The target is an Hpt domain-containing protein from Rhodobacterales: MIDWNRIRELRDEIGAEDFAEVAEMFVSEVDSSIDALRGGPDMGTLAEDLHFLKGSALNLGFAELSNQCQQGETAARGGHPETVDVQSIVAVYDASRQEFLNSALVKGAA

The starting minibinder has 64 residues: SFNWRRGIEIVEKHLSREEFEEFEREFREILRAGLSPEEEDRELQRLLRRAFIQIMENVEARRQ

Predicted complex (target, then binder):
Amino acid sequence: MIDWNRIRELRDEIGAEDFAEVAEMFVSEVDSSIDALRGGPDMGTLAEDLHFLKGSALNLGFAELSNQCQQGETAARGGHPETVDVQSIVAVYDASRQEFLNSALVKGAA
Amino acid sequence: SFNWRRGIEIVEKHLSREEFEEFEREFREILRAGLSPEEEDRELQRLLRRAFIQIMENVEARRQ
């Protein structure tokens, strides 16, 4: 679900305190994007919305979220945005978010 | 309220001098654009996000 090697490498390179700040900002950004989807996706922008979310997910190492965003982007670009499983995307993010924020790497515990 | 000071400190610390000079130039351009306070905050946040992405890409580039 999460690419922990990528997360660990980033934390090791920039330090735990700076990593926590970077992580918090990206999580806040993804939260906003997911909340917009949760409130009802805009079928006219869904492909772009999922493309952006895919990029954000990759940056955080949220591999499963990124894969699902890619699948949804493909479907929306193919003219079938209504087939995108938004509820599954939201659920994958909620699980990944909980796992990420509860990890020792994010909480600052050694 | 948003903590720009901490974000800028991270960017300055972890980007190259050239990369940070570019960040500063874009930062000043956003401040001079005459945007509403809400639009300005949004654009500055996007700039900071891009700088954090650059930091992560630099870390990844060091991988063998």
């Amino acid at each position: 679900m999460i690419d922990w090697n990528r997360i660990r490498e980033l934390r090791d390179e920039i330090g735990a305190e700076d990593f926590a700040e970077v992580a918090e900002m990206f999580v806040s950004e993804v939260d906003s994007s997911i909340d917009a989807l949760r409130g009802g996706p805009d079928m006219g922008t869904l492909a772009e919305d999922l493309h952006f979310l895919k990029g954000s997910a990759l940056n955080l190492g949220f591999a499963e979220l990124s894969n699902q965003c890619q699948q949804g982007e493909t479907a929306a670009r193919g003219g079938h945005p209504e087939t995108v499983d938004v509820q599954s995307i939201v659920a994958v993010y909620d699980a990944s978010r909980q796992e990420f924020l509860n990890s020792a790497l994010v909480k600052g515990a050694a | 309220s948003f903590n720009w000071r901490r974000g800028i400190e991270i960017v300055e610390k972890h980007l190259s001098r050239e990369e940070f000079e570019e960040f500063e130039r874009e930062f000043r351009e956003i401040l001079r654009a005459g945007l509403s306070p809400e639009e300005e905050d949004r654009e500055l946040q996007r700039l900071l996000r891009r700088a954090f992405i650059q930091i992560m890409e630099n870390v990844e580039a060091r991988r063998q």

The site is helical. Target L10, I14, V22, M25, F26, F52 and L60 supply nonpolar surface, accompanied by acidic E9, E13, E17, D18, E21 and E29, basic R6, and polar S56 and N59. The binder meets it mainly through helices 1 and 3.

All structures and binding changes here are computed, not measured. Each mutant is compared with the parent sequence, meaning the best design so far.

## Mutant 1: R49S

Binder R49, in helix 3, lies against target F26, E29 and F52 and hydrogen-bonds to S56. R49S is predicted to be neutral for binding and is not kept. Serine touches target F26 and hydrogen-bonds to N59, while contacts shift elsewhere. Arginine apparently contributes less than its reach suggests.

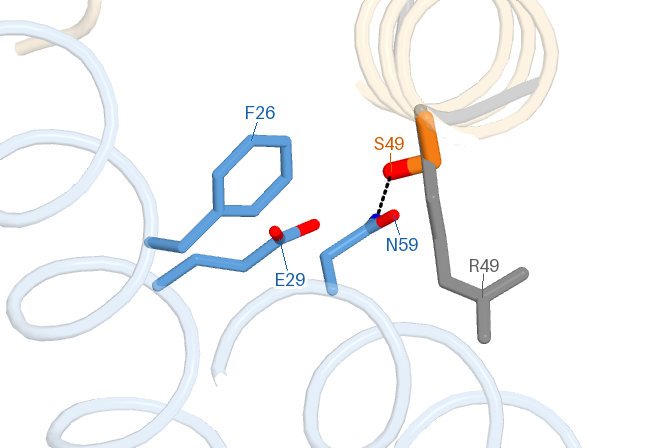
R49S near target F26, E29 and N59, with the old side chain gray, the new one orange and target residues blue. The close-ups each come from a single predicted structure, whose polar contacts are dashed; the text follows the consensus of the predictions, so the two can differ.

## Mutant 2: F2W/Q45W/F52W

Binder F2, in a loop, touches target M25. In helix 3, Q45 has no steady partner, and binder F52 meets target V22, M25 and F26. The prediction is essentially no change in binding, so the parent sequence stays. W2 retains target M25, W45 reaches M25 and E29, and W52 trades M25 for I14. Binder H14 loses its hydrogen bond to the target backbone, perhaps offsetting the added packing.

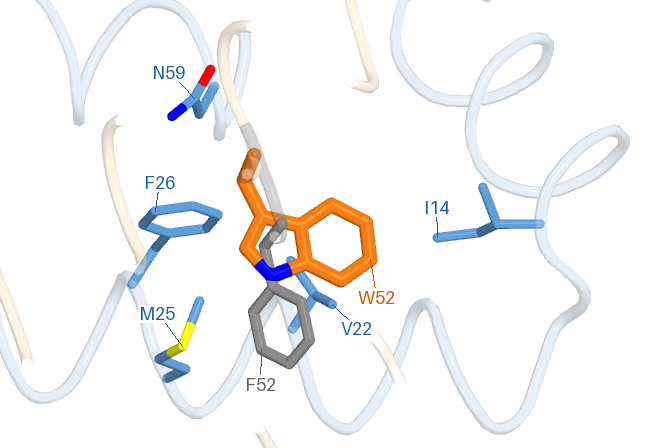
F52W beside target I14, V22, M25, F26 and N59.

## Mutant 3: Q45N/R49K

This pair shortens the binder's unengaged Q45 and replaces R49, which contacts target F26, E29, F52 and S56. The mutant is expected to bind about as strongly and is set aside. N45 grazes target M25, while K49 retains F26 and forms a salt bridge with E29. That charge pair may merely compensate for losing target F52 and S56.

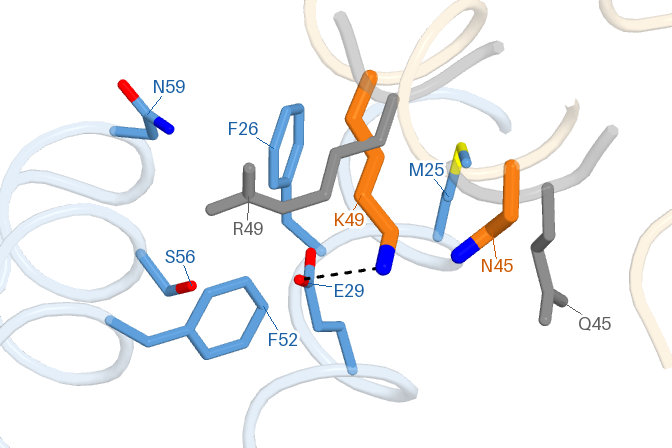
Q45N/R49K near target M25, F26, E29, F52 and S56.

## Mutant 4: R49F

Binder R49, still beside target F26, E29, F52 and S56, now becomes aromatic. The computed effect on binding is favorable, and R49F is carried forward. The ring gives up the hydrogen bond but touches the same target residues, plus M25. A rigid nonpolar side chain probably suits the neighboring phenylalanines better than serine, lysine or arginine.

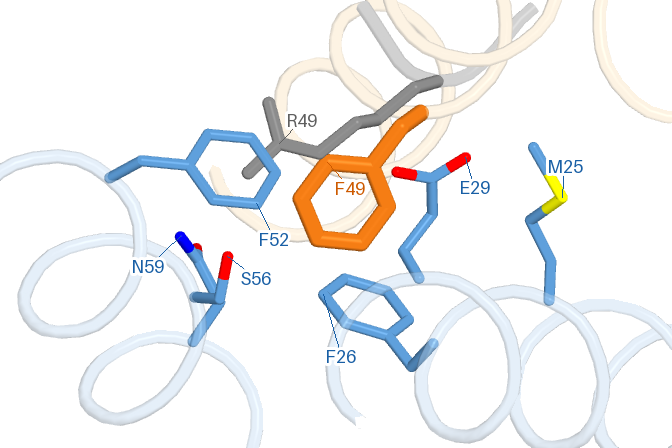
R49F among target M25, F26, E29, F52 and S56.

## Mutant 5: R62K

Binder R62, late in helix 3, forms a salt bridge with target E13. Modelled binding after R62K is on par with the parent sequence, which is retained. Lysine makes the same bridge, suggesting that either positive group serves.

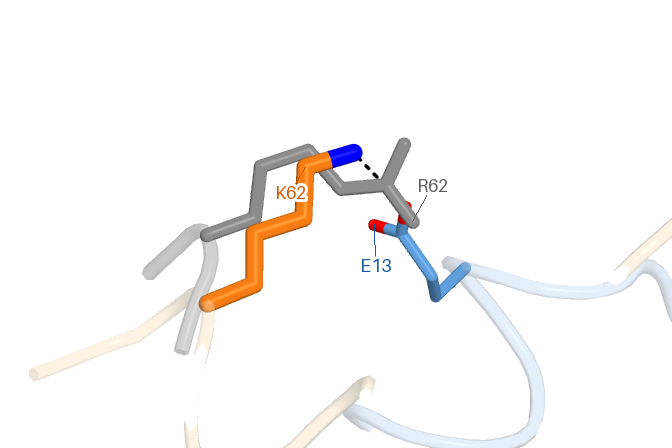
R62K opposite target E13.

## Mutant 6: F52Y/I53M

In helix 3, binder F52 now rests on target V22 and M25, and I53 on F26 and N59. F52Y/I53M is predicted to benefit binding, and both substitutions are kept. Y52 adds target E21, while M53 touches only N59. Tyrosine's polar tip may suit the acidic neighbor, but neither substitution is tested alone.

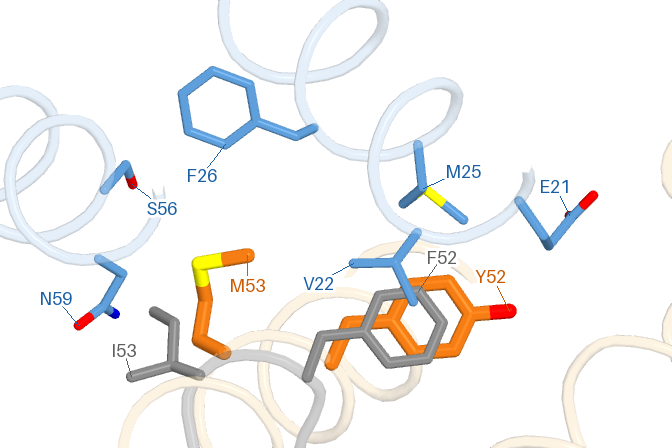
F52Y/I53M with target E21, V22, M25, F26 and N59.

## Mutant 7: M56L

Binder M56, in helix 3, nestles among target L10, V22, N59 and L60, and its backbone hydrogen-bonds to target R6. M56L gives a better predicted binder and joins the parent sequence. Those contacts persist, and binder E57 gains a hydrogen bond to target N59. The unchanged partners explain little, though the less flexible leucine may cost less to hold in place.

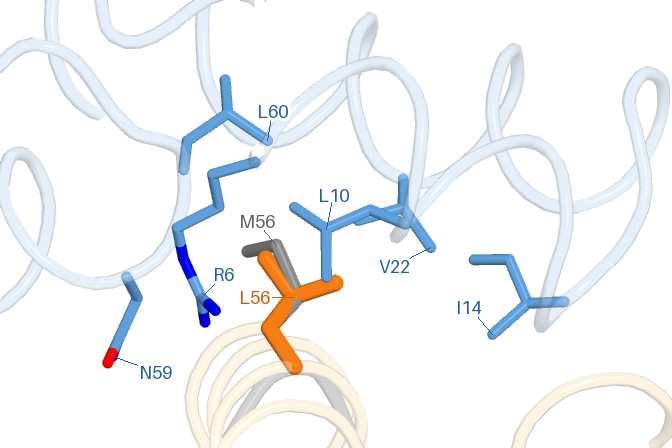
M56L amid target R6, L10, V22, N59 and L60.

## Mutant 8: F2Y/E57R/R63N

Binder F2 now only brushes target E21. In helix 3, E57 hydrogen-bonds to target N59, and R63 forms a salt bridge with E9. With F2Y/E57R/R63N, the binder is expected to bind more strongly, so all three are adopted. Y2 hydrogen-bonds to target E21 and touches M25, R57 leans on N59, and N63 hydrogen-bonds to E9. The new hydroxyl and the removal of an acid near an acidic surface could each help, but their shares are unknown.

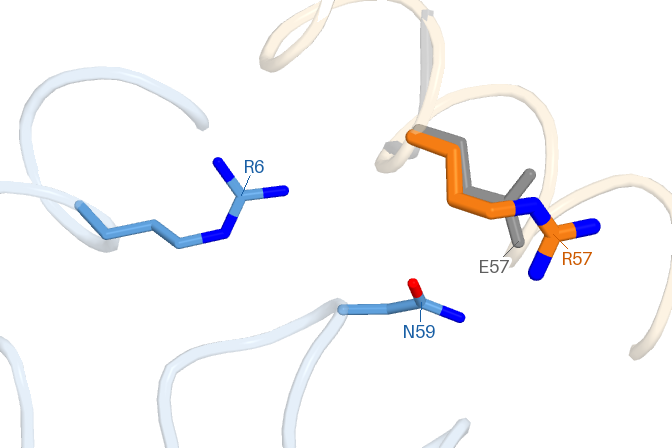
E57R near target R6 and N59.

## Mutant 9: W4F/E60A

Binder W4, in helix 1, makes no lasting target contact. E60, in helix 3, pairs with target R6 but also sits near the negative E9. The modelled effect of W4F/E60A is favorable, and both are carried forward. F4 stays off the target, and A60 just skims target R6. Relief of repulsion may outweigh the lost salt bridge, although W4F could contribute indirectly.

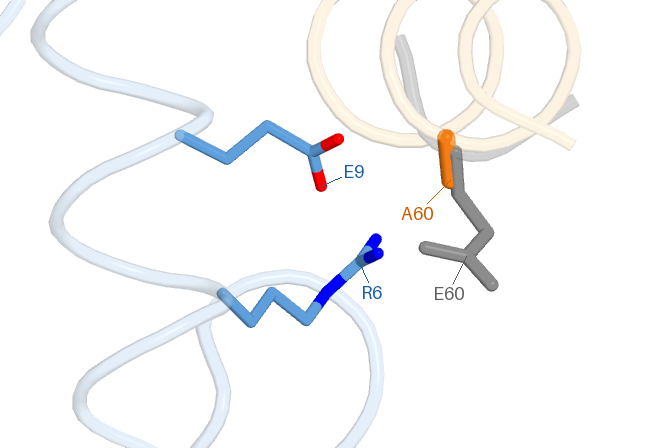
E60A beside target R6 and E9.

## Mutant 10: F49A

Binder F49 spans target M25, F26, E29, F52 and S56. Predicted binding after F49A is far worse than that of the parent sequence, so phenylalanine stays. Alanine reaches only target M25 and E29, and binder M53, L56 and R57 each lose contact too. The ring seems to help seat this whole stretch of helix.

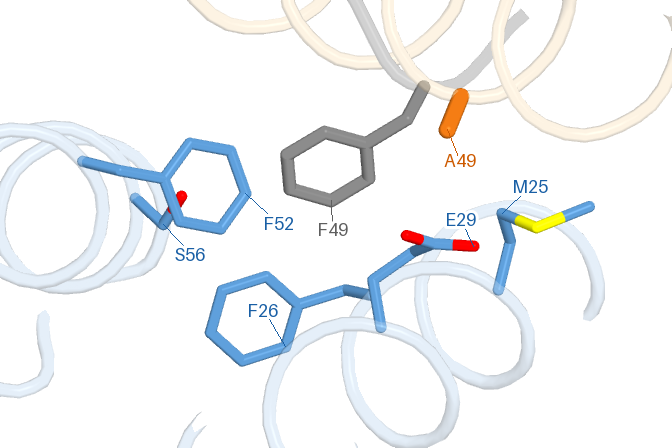
F49A facing target M25, F26, E29, F52 and S56.

## Mutant 11: R42N/L48W/F49N

Along binder helix 3, R42 forms a salt bridge with target E29, L48 touches M25, and F49 covers the patch around F26. R42N/L48W/F49N is predicted to be highly detrimental and is discarded. No reliable bound arrangement emerges, so new contacts cannot be described. Losing both a charge pair and aromatic packing is a plausible cause, as is the added bulk.

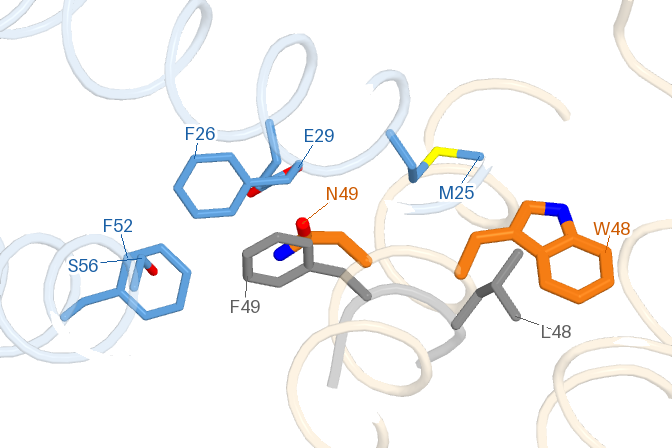
L48W/F49N with target M25, F26, E29, F52 and S56.

## Mutant 12: F49R

This substitution restores the binder's original arginine where F49 meets target M25, F26, E29, F52 and S56. The result is a far worse predicted binder, which is not kept. R49 touches target M25 and S28 and bridges to E29, leaving both phenylalanines, while binder R42 loses its own bridge to E29. Arginine thus seems to sacrifice aromatic packing without gaining a net charge pair.

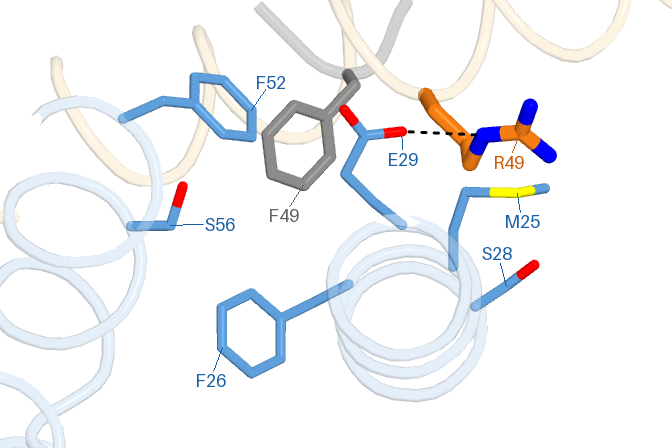
F49R near target M25, F26, S28, E29 and F52.

## Mutant 13: Q45F/L48D/R57F

Binder Q45 lightly contacts target M25 and E29, L48 rests on M25, and R57 on N59. With Q45F/L48D/R57F, binding is expected to be much weaker, and the parent sequence stands. The binder cannot be placed with confidence. Aspartate may be poorly tolerated against methionine on an acidic surface, but the new phenylalanines could also be responsible.

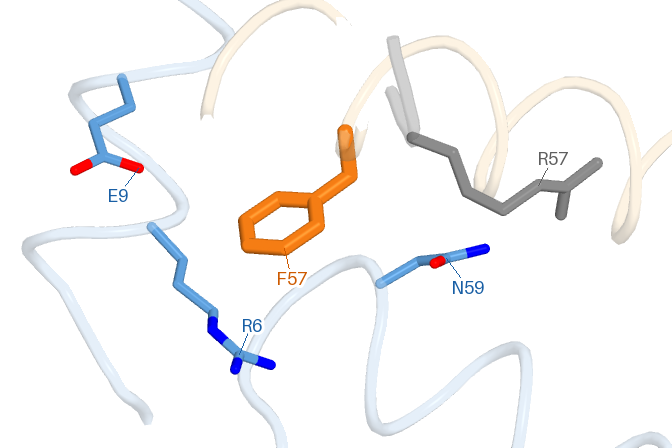
R57F with target R6, E9 and N59.

## Mutant 14: K13R/M53F/L56F

Binder K13, in helix 1, forms a salt bridge with target D18. M53 now touches target F26 and N59, and L56 meets L10, V22, N59 and L60. The computed effect of K13R/M53F/L56F is strongly detrimental, and it is dropped. R13 keeps the bridge, F53 adds target G55, and F56 exchanges L60 for F26. The rings may be too bulky to seat the helix properly, since binder R42, R57 and N63 all lose interactions.

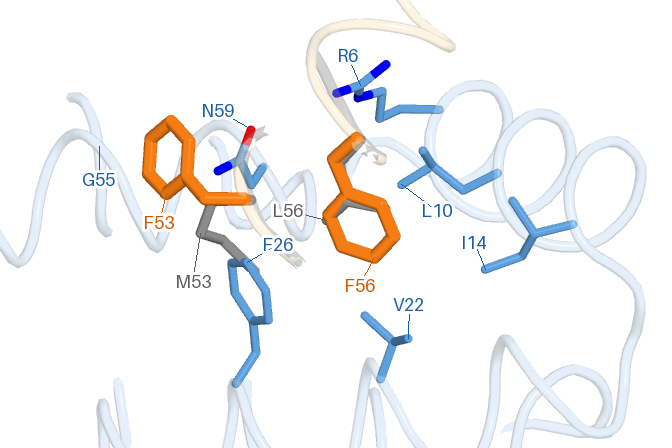
M53F/L56F among target L10, V22, F26, G55 and N59.

## Mutant 15: K13D/L56Q/A60I

Binder K13 pairs with target D18, L56 sits among L10, V22, N59 and L60, and A60 grazes target R6. Modelled binding after K13D/L56Q/A60I falls far below that of the parent sequence, which stays. D13 faces the like-charged target D18, and I60 contacts target R6. Q56 hydrogen-bonds to the target backbone but loses V22 and L60. Repulsion and lost nonpolar packing may both contribute.

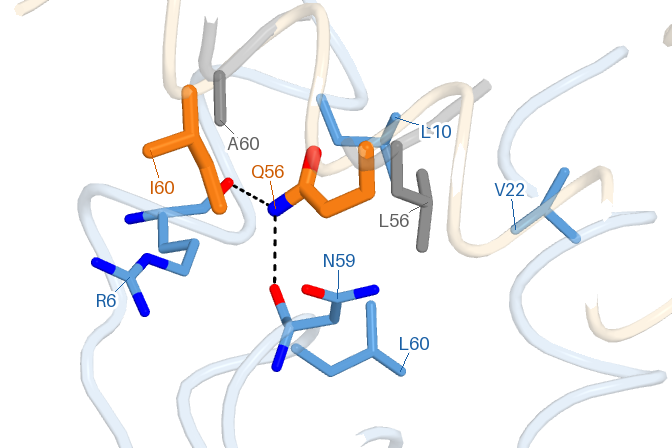
L56Q/A60I near target R6, L10, V22, N59 and L60.

## Mutant 16: Q45N/L56Q/R57L

Binder Q45 skims target M25 and E29, L56 contacts L10, V22, N59 and L60, and R57 leans on N59. Q45N/L56Q/R57L is predicted to harm binding greatly and is not adopted. N45 and L57 make only glancing contact. Q56 again gains a hydrogen bond to the target backbone while losing V22 and L60. The recurrence suggests that position 56 needs a nonpolar side chain, although L56Q is never tested alone.

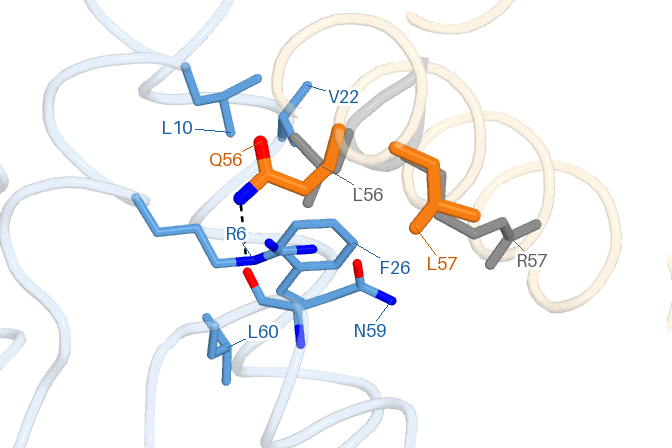
L56Q/R57L beside target R6, L10, V22, N59 and L60.

## What the predictions favor

The best design is mutant 9, which carries F2Y/W4F/R49F/F52Y/I53M/M56L/E57R/E60A/R63N and is predicted to bind far better than the starting binder: SYNFRRGIEIVEKHLSREEFEEFEREFREILRAGLSPEEEDRELQRLLFRAYMQILRNVAARNQ

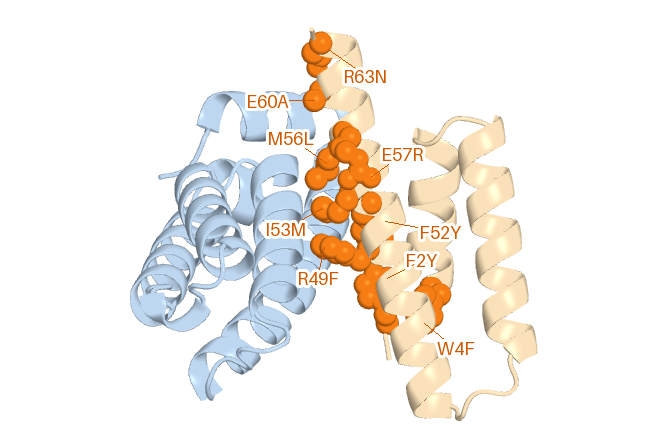
The final complex, with the target pale blue, the binder pale orange and side chains that differ from the start as orange spheres.

The predictions favor a nonpolar center on binder helix 3. The best-supported choices, each tested alone, are phenylalanine at 49, against target M25, F26 and F52, and leucine at 56, against target L10, V22 and L60. Binder L48, Y52, M53 and V59 extend this surface.

Around it, the favored design answers the target's acids with positive charges and hydrogen-bond donors. Binder R6, K13 and H14 meet target D18, R42 meets E29, Y2 meets E21, and N63 meets E9, while either arginine or lysine at 62 serves target E13.

The predictions argue against replacing F49 with a small or charged residue. Less certainly, because the evidence comes from combined substitutions, they disfavor polar or bulky aromatic residues at binder position 56 and acids at 13, 48, 57 and 60.